# Shaping a minibinder against an IS200-like transposase domain

The surface this binder covers is built around one target helix, where exposed leucines lie among lysines, a tyrosine and a serine, with a loop and neighboring strands alongside. It belongs to a transposase IS200-like domain-containing protein from unclassified Candidatus Gracilibacteria. Every structure and binding effect described here comes from computation, and none has been measured.

The target sequence: MPIRTFEPGYYHIYNRGFEKMTIFKNMSDFERFYKLVLKYLSSPKYAGIKILAYSFLPNHFHCVVSTSGIEISSFFGDLQNAYGKYFNIKYERKGQLFEGRFRARFIQDEEYLAQCLSYVNFNAVKHRIVENIDDYPWTSYHQITDKDKIEKHRDLILDELEL

The starting binder, 77 residues long: SKKEIKELILKKIEENSASSLLKAMYFAVNTDFSQDDLDEIEKAAKKTIKSADDETKEVFKEMFEIIKNLKEQVAQQ

The predicted pose of the binder on its target:
């Protein structure tokens, strides 16, 4: 597959299970993925990456990421590989877990960034997994200090964010 | 601000639970803290782990590895 290049900036990152399969079957699977993300964000190997928002749903994940560019490919590639190995060993399966490489869409301005942050933080409500975001733990919504900004864009539907 | 985020991390460390520590770690990895800030966070964690239960102690150990990695990031800048 060709090597992607990434300009420094903000990106909406997502992927899903191969053929829409469930990739997080229980709380411990979500927690393993979360801990891998934290470990990798701390590593000097991926310096320059921040995750501004996340949502981990049973069959897909979304992130809003800031990056200095070069390391975002190895970050999400290594993350998907490590989690995929965990999942395959735990559930005694073989083959790819994710639908190929992660998807990335450049976020070109601050208004679009605000919309992406809101979309990602409320994704569990958008997909009707819960009616109230307070009932879903695997979203950065619970870690936001300025919720008024996120609530402002809550009702927007941005079809471009569903790559 | 960095100061407000640091105070939030220190407060979550004092809550002394696995859940609060995991939330604190998210803030720590997403903030460009100085060595001095990371030392302060580490000192608070070292104090609090002494009274943590076994589950929470395991999450503190993960936090120490994250702090070590973050210090290495700062040193390489």
């Amino acid at each position: 597959m060709p090597i992607r290049t990434f300009e420094p900036g903000y990106y909406h990152i997502y992927n899903r299970g191969f053929e829409k399969m469930t990739i997080f079957k229980n709380m411990s699977d979500f927690e393993r993925f979360y801990k891998l993300v934290l470990k990798y964000l701390s590593s000097p190997k991926y310096a320059g990456i921040k995750i501004l928002a996340y949502s981990f749903l049973p069959n897909h994940f979304h992130c809003v990421v800031s990056t200095s560019g070069i390391e975002i490919s190895s970050f999400f590639g290594d993350l998907q590989n490590a989690y995929g190995k965990y999942f395959n060993i735990k559930y005694e399966r073989k083959g790819q877990l994710f639908e190929g490489r992660f998807r990335a869409r450049f976020i070109q301005d601050e208004e679009y960034l605000a919309q992406c942050l809101s979309y990602v933080n409320f994704n569990a409500v958008k997909h009707r997994i819960v009616e109230n975001i307070d009932d879903y733990p695997w979203t950065s919504y619970h870690q936001i200090t300025d919720k008024d900004k996120i609530e402002k864009h809550r009702d927007l539907i941005l079809d471009e964010l569903e790559l | 601000s960095k100061k407000e985020i640091k105070e939030l991390i220190l407060k979550k460390i004092e809550e002394n639970s696995a859940s609060s520590l995991l939330k604190a770690m998210y803030f720590a990895v997403n903030t460009d803290f100085s060595q001095d800030d990371l030392d302060e966070i580490e000192k608070a964690a070292k104090k609090t782990i002494k009274s943590a239960d076994d589950e929470t102690k395991e999450v503190f150990k993960e936090m120490f590895e994250i702090i070590k990695n973050l210090k290495e990031q700062v040193a390489q800048q």

The binder meets this surface mainly with its helices 2 and 4. Each design is made from the best one so far, the parent, and is compared with it. Changes carry forward only when the design improves on that parent.

## The helices facing target Lys35 through Ser42

How is predicted binding affected by changing binder Phe27 to Met and Ile66 to Pro? Negatively, and by a lot. Met27 still rests against target Gln143, as the phenylalanine did. Ile66, however, lay on target Leu38 and Ser42, and the proline only grazes Ser42. Despite some new packing elsewhere, binder Asn69 and Gln73 lose their hydrogen bonds to target Ser42 and Leu41, respectively. Proline has no backbone NH to donate within a helix, so a disturbed helix 4 is a plausible cause.

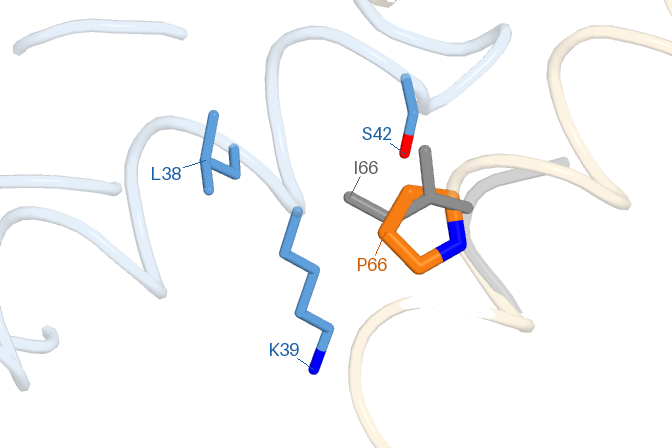
Binder Ile66 to Pro beside target Leu38, Lys39 and Ser42, with the old side chain gray, the new one orange and target residues blue. Only one of the repeated predictions is pictured each time, with dashes for its possible hydrogen bonds; the discussion ignores those that don't recur across predictions.

Does changing Lys23 to Ile and Gln76 to Leu weaken or strengthen predicted binding? It weakens it greatly. Both original residues only brush the target, whereas binder Ile23 packs against target Gln143 and Leu76 against target Pro44. Binder Val29 even gains a backbone hydrogen bond to target Lys50. The contacts do not explain this loss.

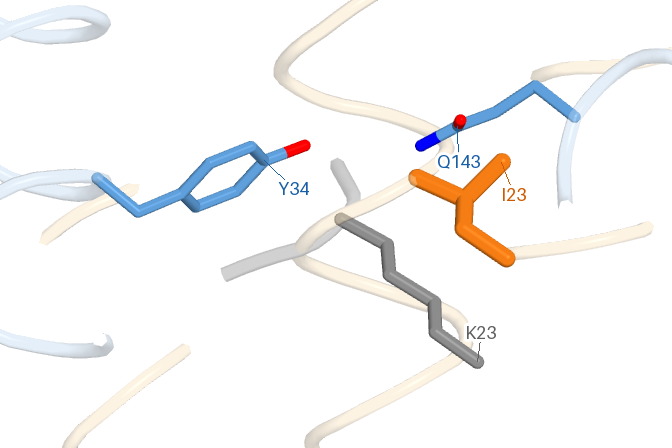
Binder Lys23 to Ile, with target Tyr34 and Gln143.

Could Leu70 to Glu with Gln73 to Asp cost the binder some of its modelled grip? Yes, the grip loosens drastically, and no reliable bound arrangement emerges. In the parent, Leu70 covers target Ser42, while Gln73 hydrogen-bonds to the backbone of target Leu41, Ser42 and Ser43 and lies against Pro44 and Ala47. Carboxylates are costly to shield from water and cannot donate hydrogen bonds to backbone carbonyls, which may make this pair a poor match.

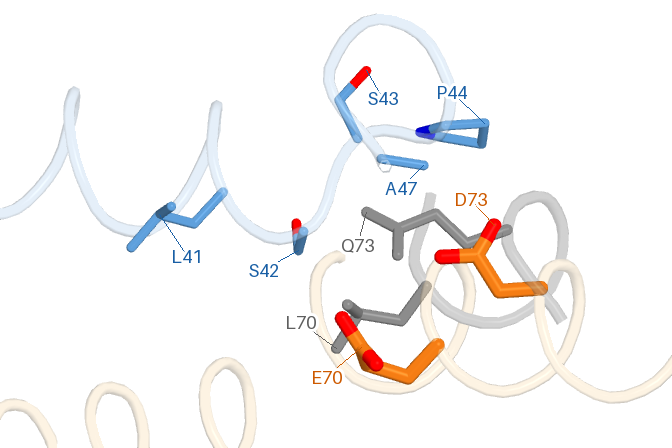
Binder Gln73 to Asp and Leu70 to Glu, with target Leu41, Ser42, Ser43, Pro44 and Ala47.

Is the design with Glu62 to Val and Ile66 to Val a predicted improvement on the parent? No, it is a long step backward. Val62 touches target Lys35 and Lys39 but cannot keep the glutamate's salt bridge to Lys35. The shorter Val66 retains target Ser42 and loses Leu38, as does binder Tyr26 in the latter case. A new salt bridge from binder Glu65 to target Lys39 apparently cannot make up for the lost charge pair and the thinner hydrophobic cover.

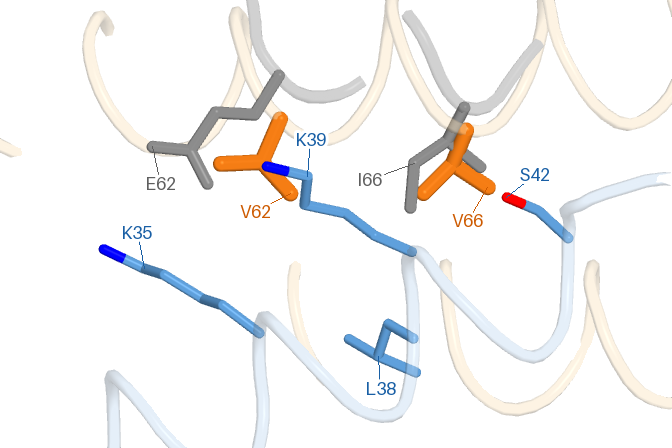
Binder Ile66 to Val and Glu62 to Val, with target Lys35, Leu38, Lys39 and Ser42.

## The hydrophobic patch and the neighboring loop

Would Tyr26 to Phe with Val29 to Ala make the binder hold the target any differently? Yes, more strongly in the prediction, and this design becomes the parent. Tyr26 sat among target Leu38, Tyr54 and Gln143 and hydrogen-bonded to the backbone of Ile51. Phe26 gives up that bond but keeps the packing and extends it to Ile51. Ala29 stays on target Leu41 and releases Ser42. Removing a hydroxyl and trimming a neighbor may let helix 2 settle more comfortably, though the credit cannot be divided between them.

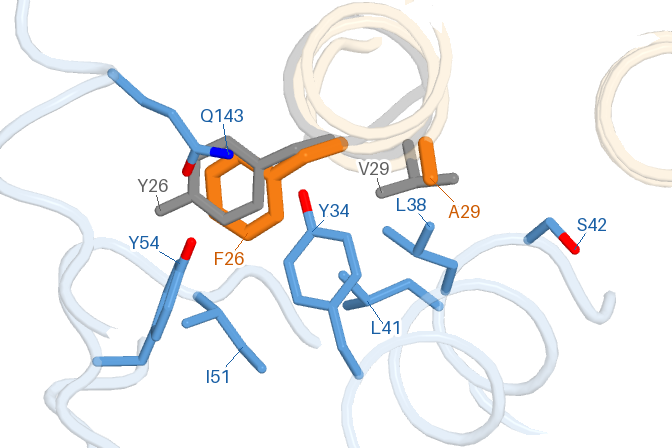
Binder Tyr26 to Phe and Val29 to Ala, with target Tyr34, Leu38, Leu41, Ser42, Ile51, Tyr54 and Gln143.

What happens to predicted binding with Phe26 to Leu and Thr31 to Glu? It likely goes down, and steeply. Leu26 reaches target Leu38 and Tyr54 but no longer Ile51 or Gln143, suggesting that it cannot span the patch as a flat ring does. Glu31, like the threonine, merely skims target Lys50, so its charge yields no salt bridge.

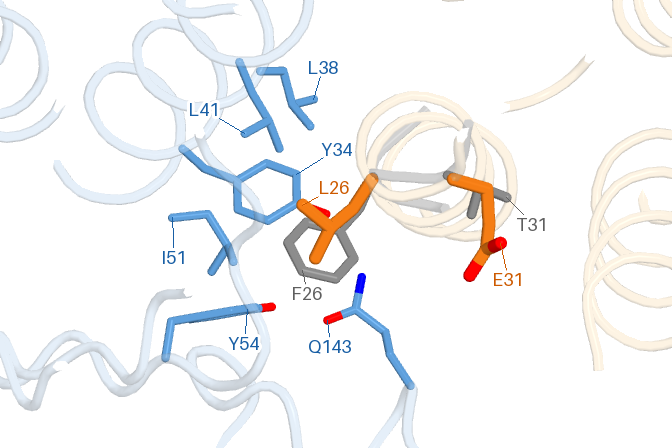
Binder Phe26 to Leu and Thr31 to Glu, with target residues including Leu38, Ile51, Tyr54 and Gln143.

How is predicted binding affected by Leu70 to Val and Gln73 to Asn? It isn't, really, so the parent stays. Val70 still covers target Ser42. The shorter Asn73 keeps a hydrogen bond to the Ser42 backbone and touches Pro44, while giving up the glutamine's other contacts. Binder Phe26 and Asn30 also pick up target Leu41. This end seems to tolerate smaller side chains that preserve the original chemistry.

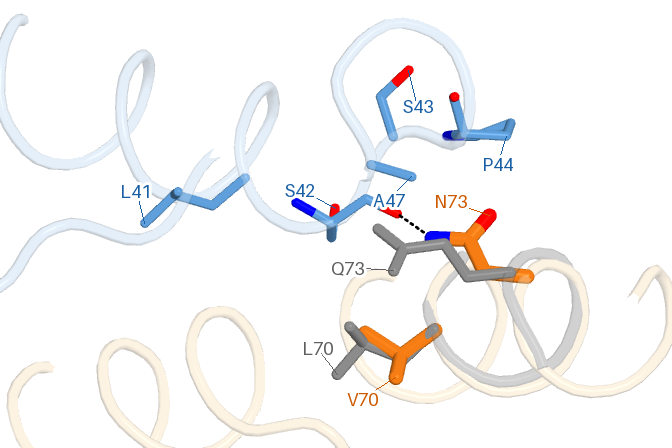
Binder Gln73 to Asn and Leu70 to Val, with target Leu41, Ser42, Ser43, Pro44 and Ala47.

Does Leu22 to Tyr with Phe26 to Ser weaken or strengthen the computed binding? It weakens it severely. Tyr22 stays against target Tyr34 and Lys35 and hydrogen-bonds to the lysine, but loses the leucine's contact with Glu31 and its backbone hydrogen bond to Tyr34. Ser26 trades all the ring's packing for a hydrogen bond to target Gln143, and binder Met25 comes off target Leu38. The new polar bonds probably cannot replace so much buried nonpolar surface.

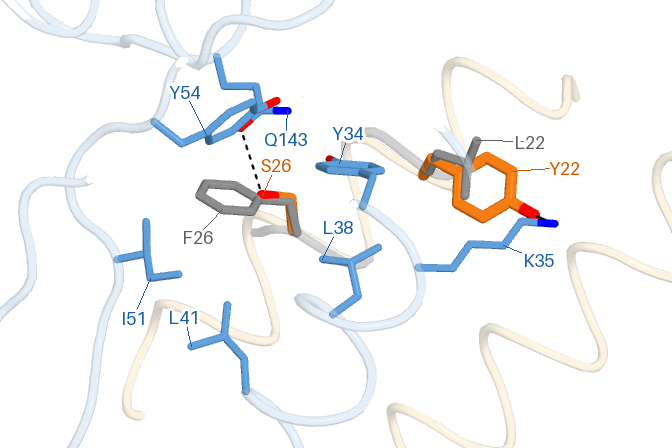
Binder Leu22 to Tyr and Phe26 to Ser, with target residues including Tyr34, Lys35, Leu38, Ile51 and Gln143.

Could Leu22 to Ile with Gln73 to Ala cost the binder some of its predicted grip? Yes, it loosens considerably. Ile22, branched closer to the backbone than leucine, retains only the packing against target Tyr34. Ala73 touches target Pro44 but has no side-chain group to bond with the target backbone. Both ends of the interface give something up, and either could be responsible.

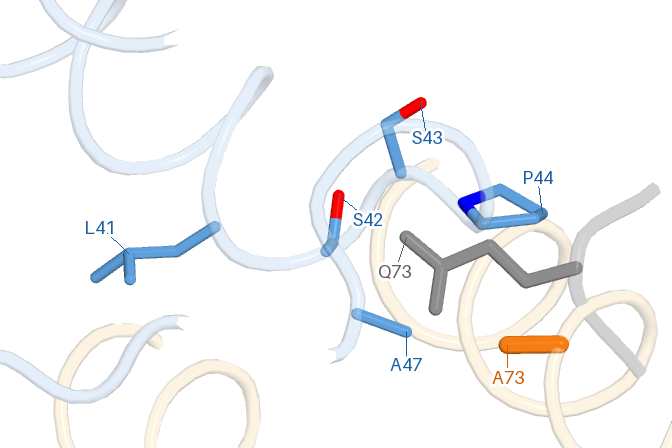
Binder Gln73 to Ala, with target Leu41, Ser42, Ser43, Pro44 and Ala47.

Is the design with Ala29 to Pro and Asp32 to Pro expected to bind better than the parent? No, it falls far behind. Pro29 keeps target Leu41 and adds Ser42, but Pro32 has no lasting contact where the aspartate formed a salt bridge with target Lys50. Binder Phe26 and Asn30 both lose their packing on target Ile51. Beyond removing the charge pair, the prolines may distort the end of helix 2 and the following loop.

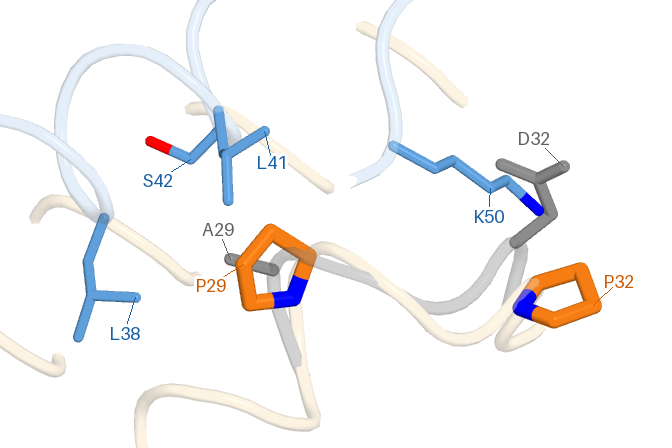
Binder Ala29 to Pro and Asp32 to Pro, with target Leu38, Leu41, Ser42 and Lys50.

Would Met25 to Gln with Asn69 to Asp leave the binder holding on any differently? Yes, it is predicted to hold more weakly, though the drop is not drastic. Gln25 still meets target Leu38, now presenting a polar amide to a greasy side chain. Asp69 remains against target Ser42 but loses the asparagine's hydrogen bond. The neighbors are the same, so the poorer chemical match is the likely cost.

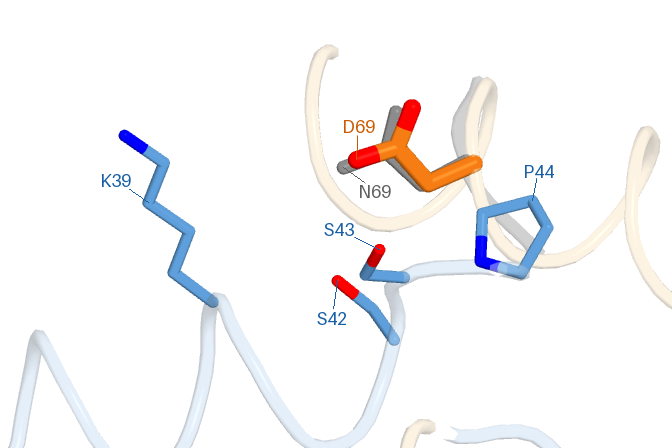
Binder Asn69 to Asp, with target Lys39, Ser42, Ser43 and Pro44.

## Around target Lys35, Leu38 and Ile51

What happens to modelled binding with Glu62 to Trp and Leu70 to Asn? It likely falls a long way, and the binder cannot be placed with any confidence. Tryptophan brings bulk without charge to the position that paired with target Lys35, and asparagine replaces the nonpolar cover over target Ser42. Either could unsettle helix 4, but there are no trustworthy new contacts to read.

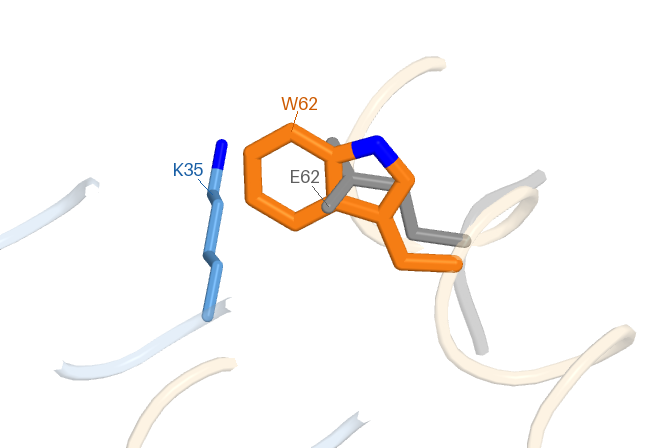
Binder Glu62 to Trp beside target Lys35, with the variant laid onto the parent's pose.

How is predicted binding affected by Phe26 to Tyr and Glu62 to Tyr? Very negatively. The binder shifts position, leaving Tyr26 without a persistent partner and putting Tyr62 against target Phe122, with the Lys35 salt bridge gone. Tyrosine at 26 fit the original site in the starting design, so suspicion falls more on position 62, although the tyrosine now has Ala29 as its neighbor.

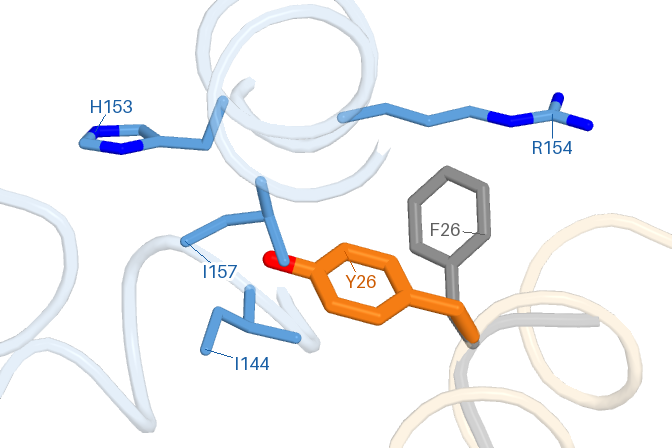
Binder Phe26 to Tyr, with the parent laid onto the new pose near target Ile144, His153, Arg154 and Ile157.

Does Phe26 to Ser with Asn30 to Tyr weaken or strengthen predicted binding? It weakens it sharply, leaving no dependable model of the complex. Serine again removes the ring from the hydrophobic patch. Asn30 lay against target Lys50 and Ile51 and hydrogen-bonded to the Ile51 backbone, a close fit that a bulky tyrosine may be unable to reproduce.

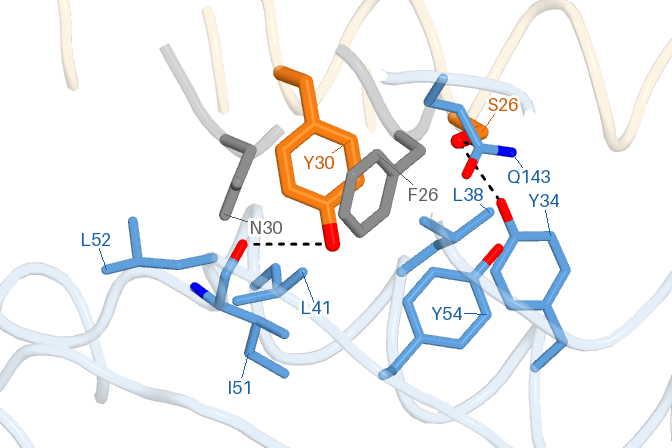
Binder Phe26 to Ser and Asn30 to Tyr, with target residues including Leu38, Leu41, Ile51, Leu52 and Tyr54.

Could Glu62 to Arg with Glu72 to Met cost the binder some of its computed grip? Yes, a great deal of it. Arg62 still lies against target Lys35, but a positive charge now faces another where there was a salt bridge. Met72 packs against target Pro44, which the glutamate scarcely reached. The repulsion is the more evident liability.

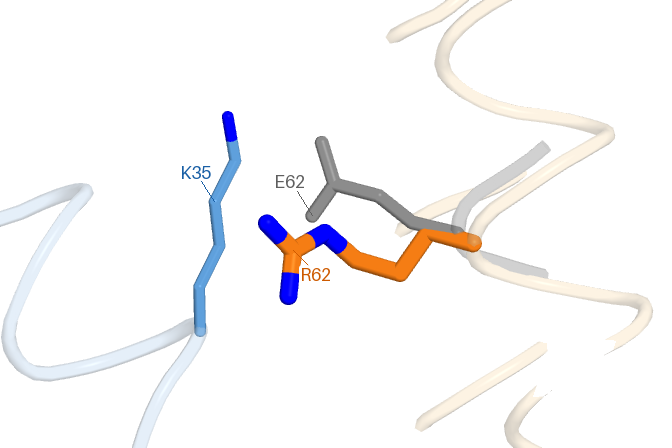
Binder Glu62 to Arg beside target Lys35.

Is the design with Glu62 to Gln and Ile66 to Phe a predicted improvement? No, it is a major setback, with no credible docking. Glutamine keeps the glutamate's shape but lacks the charge that paired with target Lys35. Ile66 fits against target Leu38, Lys39 and Ser42 in the parent, and a phenyl ring may crowd that space.

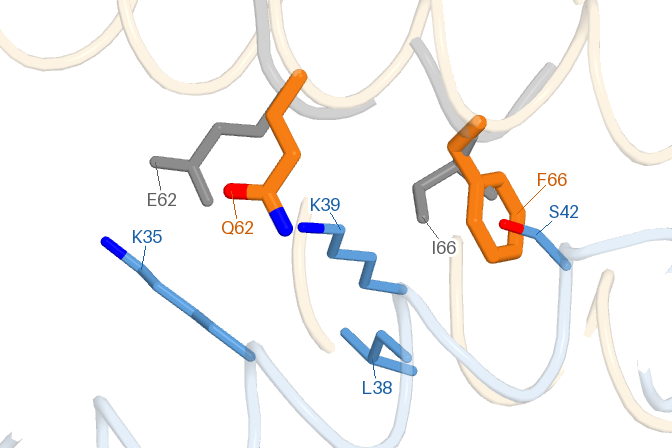
Binder Ile66 to Phe and Glu62 to Gln, with target Lys35, Leu38, Lys39 and Ser42.

Would Glu62 to Asp with Gln73 to Arg make the binder hold the target any differently? Yes, it is predicted to hold more strongly, and both changes are kept. Asp62 preserves the packing and salt bridge with target Lys35 on a shorter, less flexible side chain. Arg73 keeps the hydrogen bond to the target Leu41 backbone and the packing on Pro44 and Ala47, but loses the bonds to Ser42 and Ser43 and comes close to the like-charged Lys50. Meanwhile binder Ala29 gains target Ser42, and Asn30 gains Leu41. Closer seating of helix 2 may help, but the contacts do not fully explain the gain or assign it to either change.

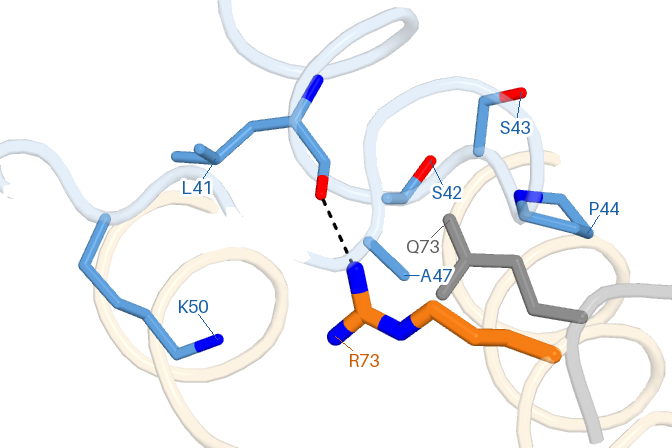
Binder Gln73 to Arg, with target Leu41, Ser42, Ser43, Pro44, Ala47 and Lys50.

## What this surface asks of a binder

That design is the best overall. It carries Tyr26 to Phe, Val29 to Ala, Glu62 to Asp and Gln73 to Arg, has a confidently modelled interface, and is predicted to bind far better than the start.

Its sequence: SKKEIKELILKKIEENSASSLLKAMFFAANTDFSQDDLDEIEKAAKKTIKSADDETKEVFKDMFEIIKNLKERVAQQ

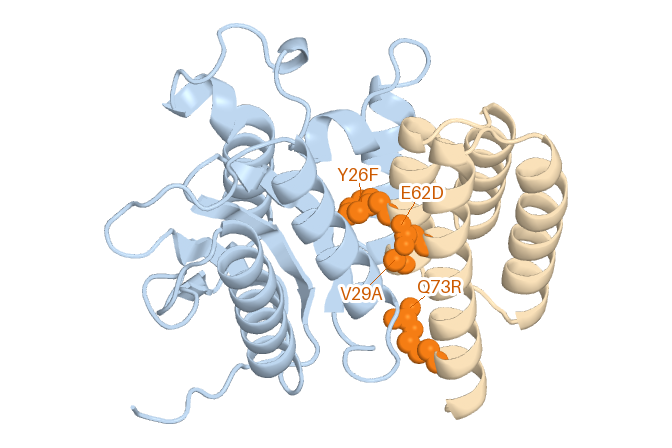
The whole final complex, with the target pale blue, the binder pale orange and the side chains that differ from the start as orange spheres.

Because the changes came in pairs, preferences at single positions are inferences. On binder helix 2, the predictions favor a phenyl ring at 26 spanning target Leu38, Ile51, Tyr54 and Gln143, with a small alanine at 29. Around them, they favor keeping Leu22 against target Tyr34 and Lys35, Met25 on Leu38, and Asn30 bonded to the Ile51 backbone, followed by Asp32 paired with Lys50.

On binder helix 4, they favor an acid at 62 facing target Lys35, isoleucine at 66 over Leu38, and asparagine at 69 with leucine or valine at 70 against Ser42. Position 73 appears to want a hydrogen-bond donor that reaches the target backbone, such as Gln, Asn or Arg.

The predictions argue against prolines in the binding helices, a smaller side chain at 26, a neutral or positive residue at 62, and new acids around target Ser42. They also give no support for adding hydrophobic residues at the rim simply to gain contacts.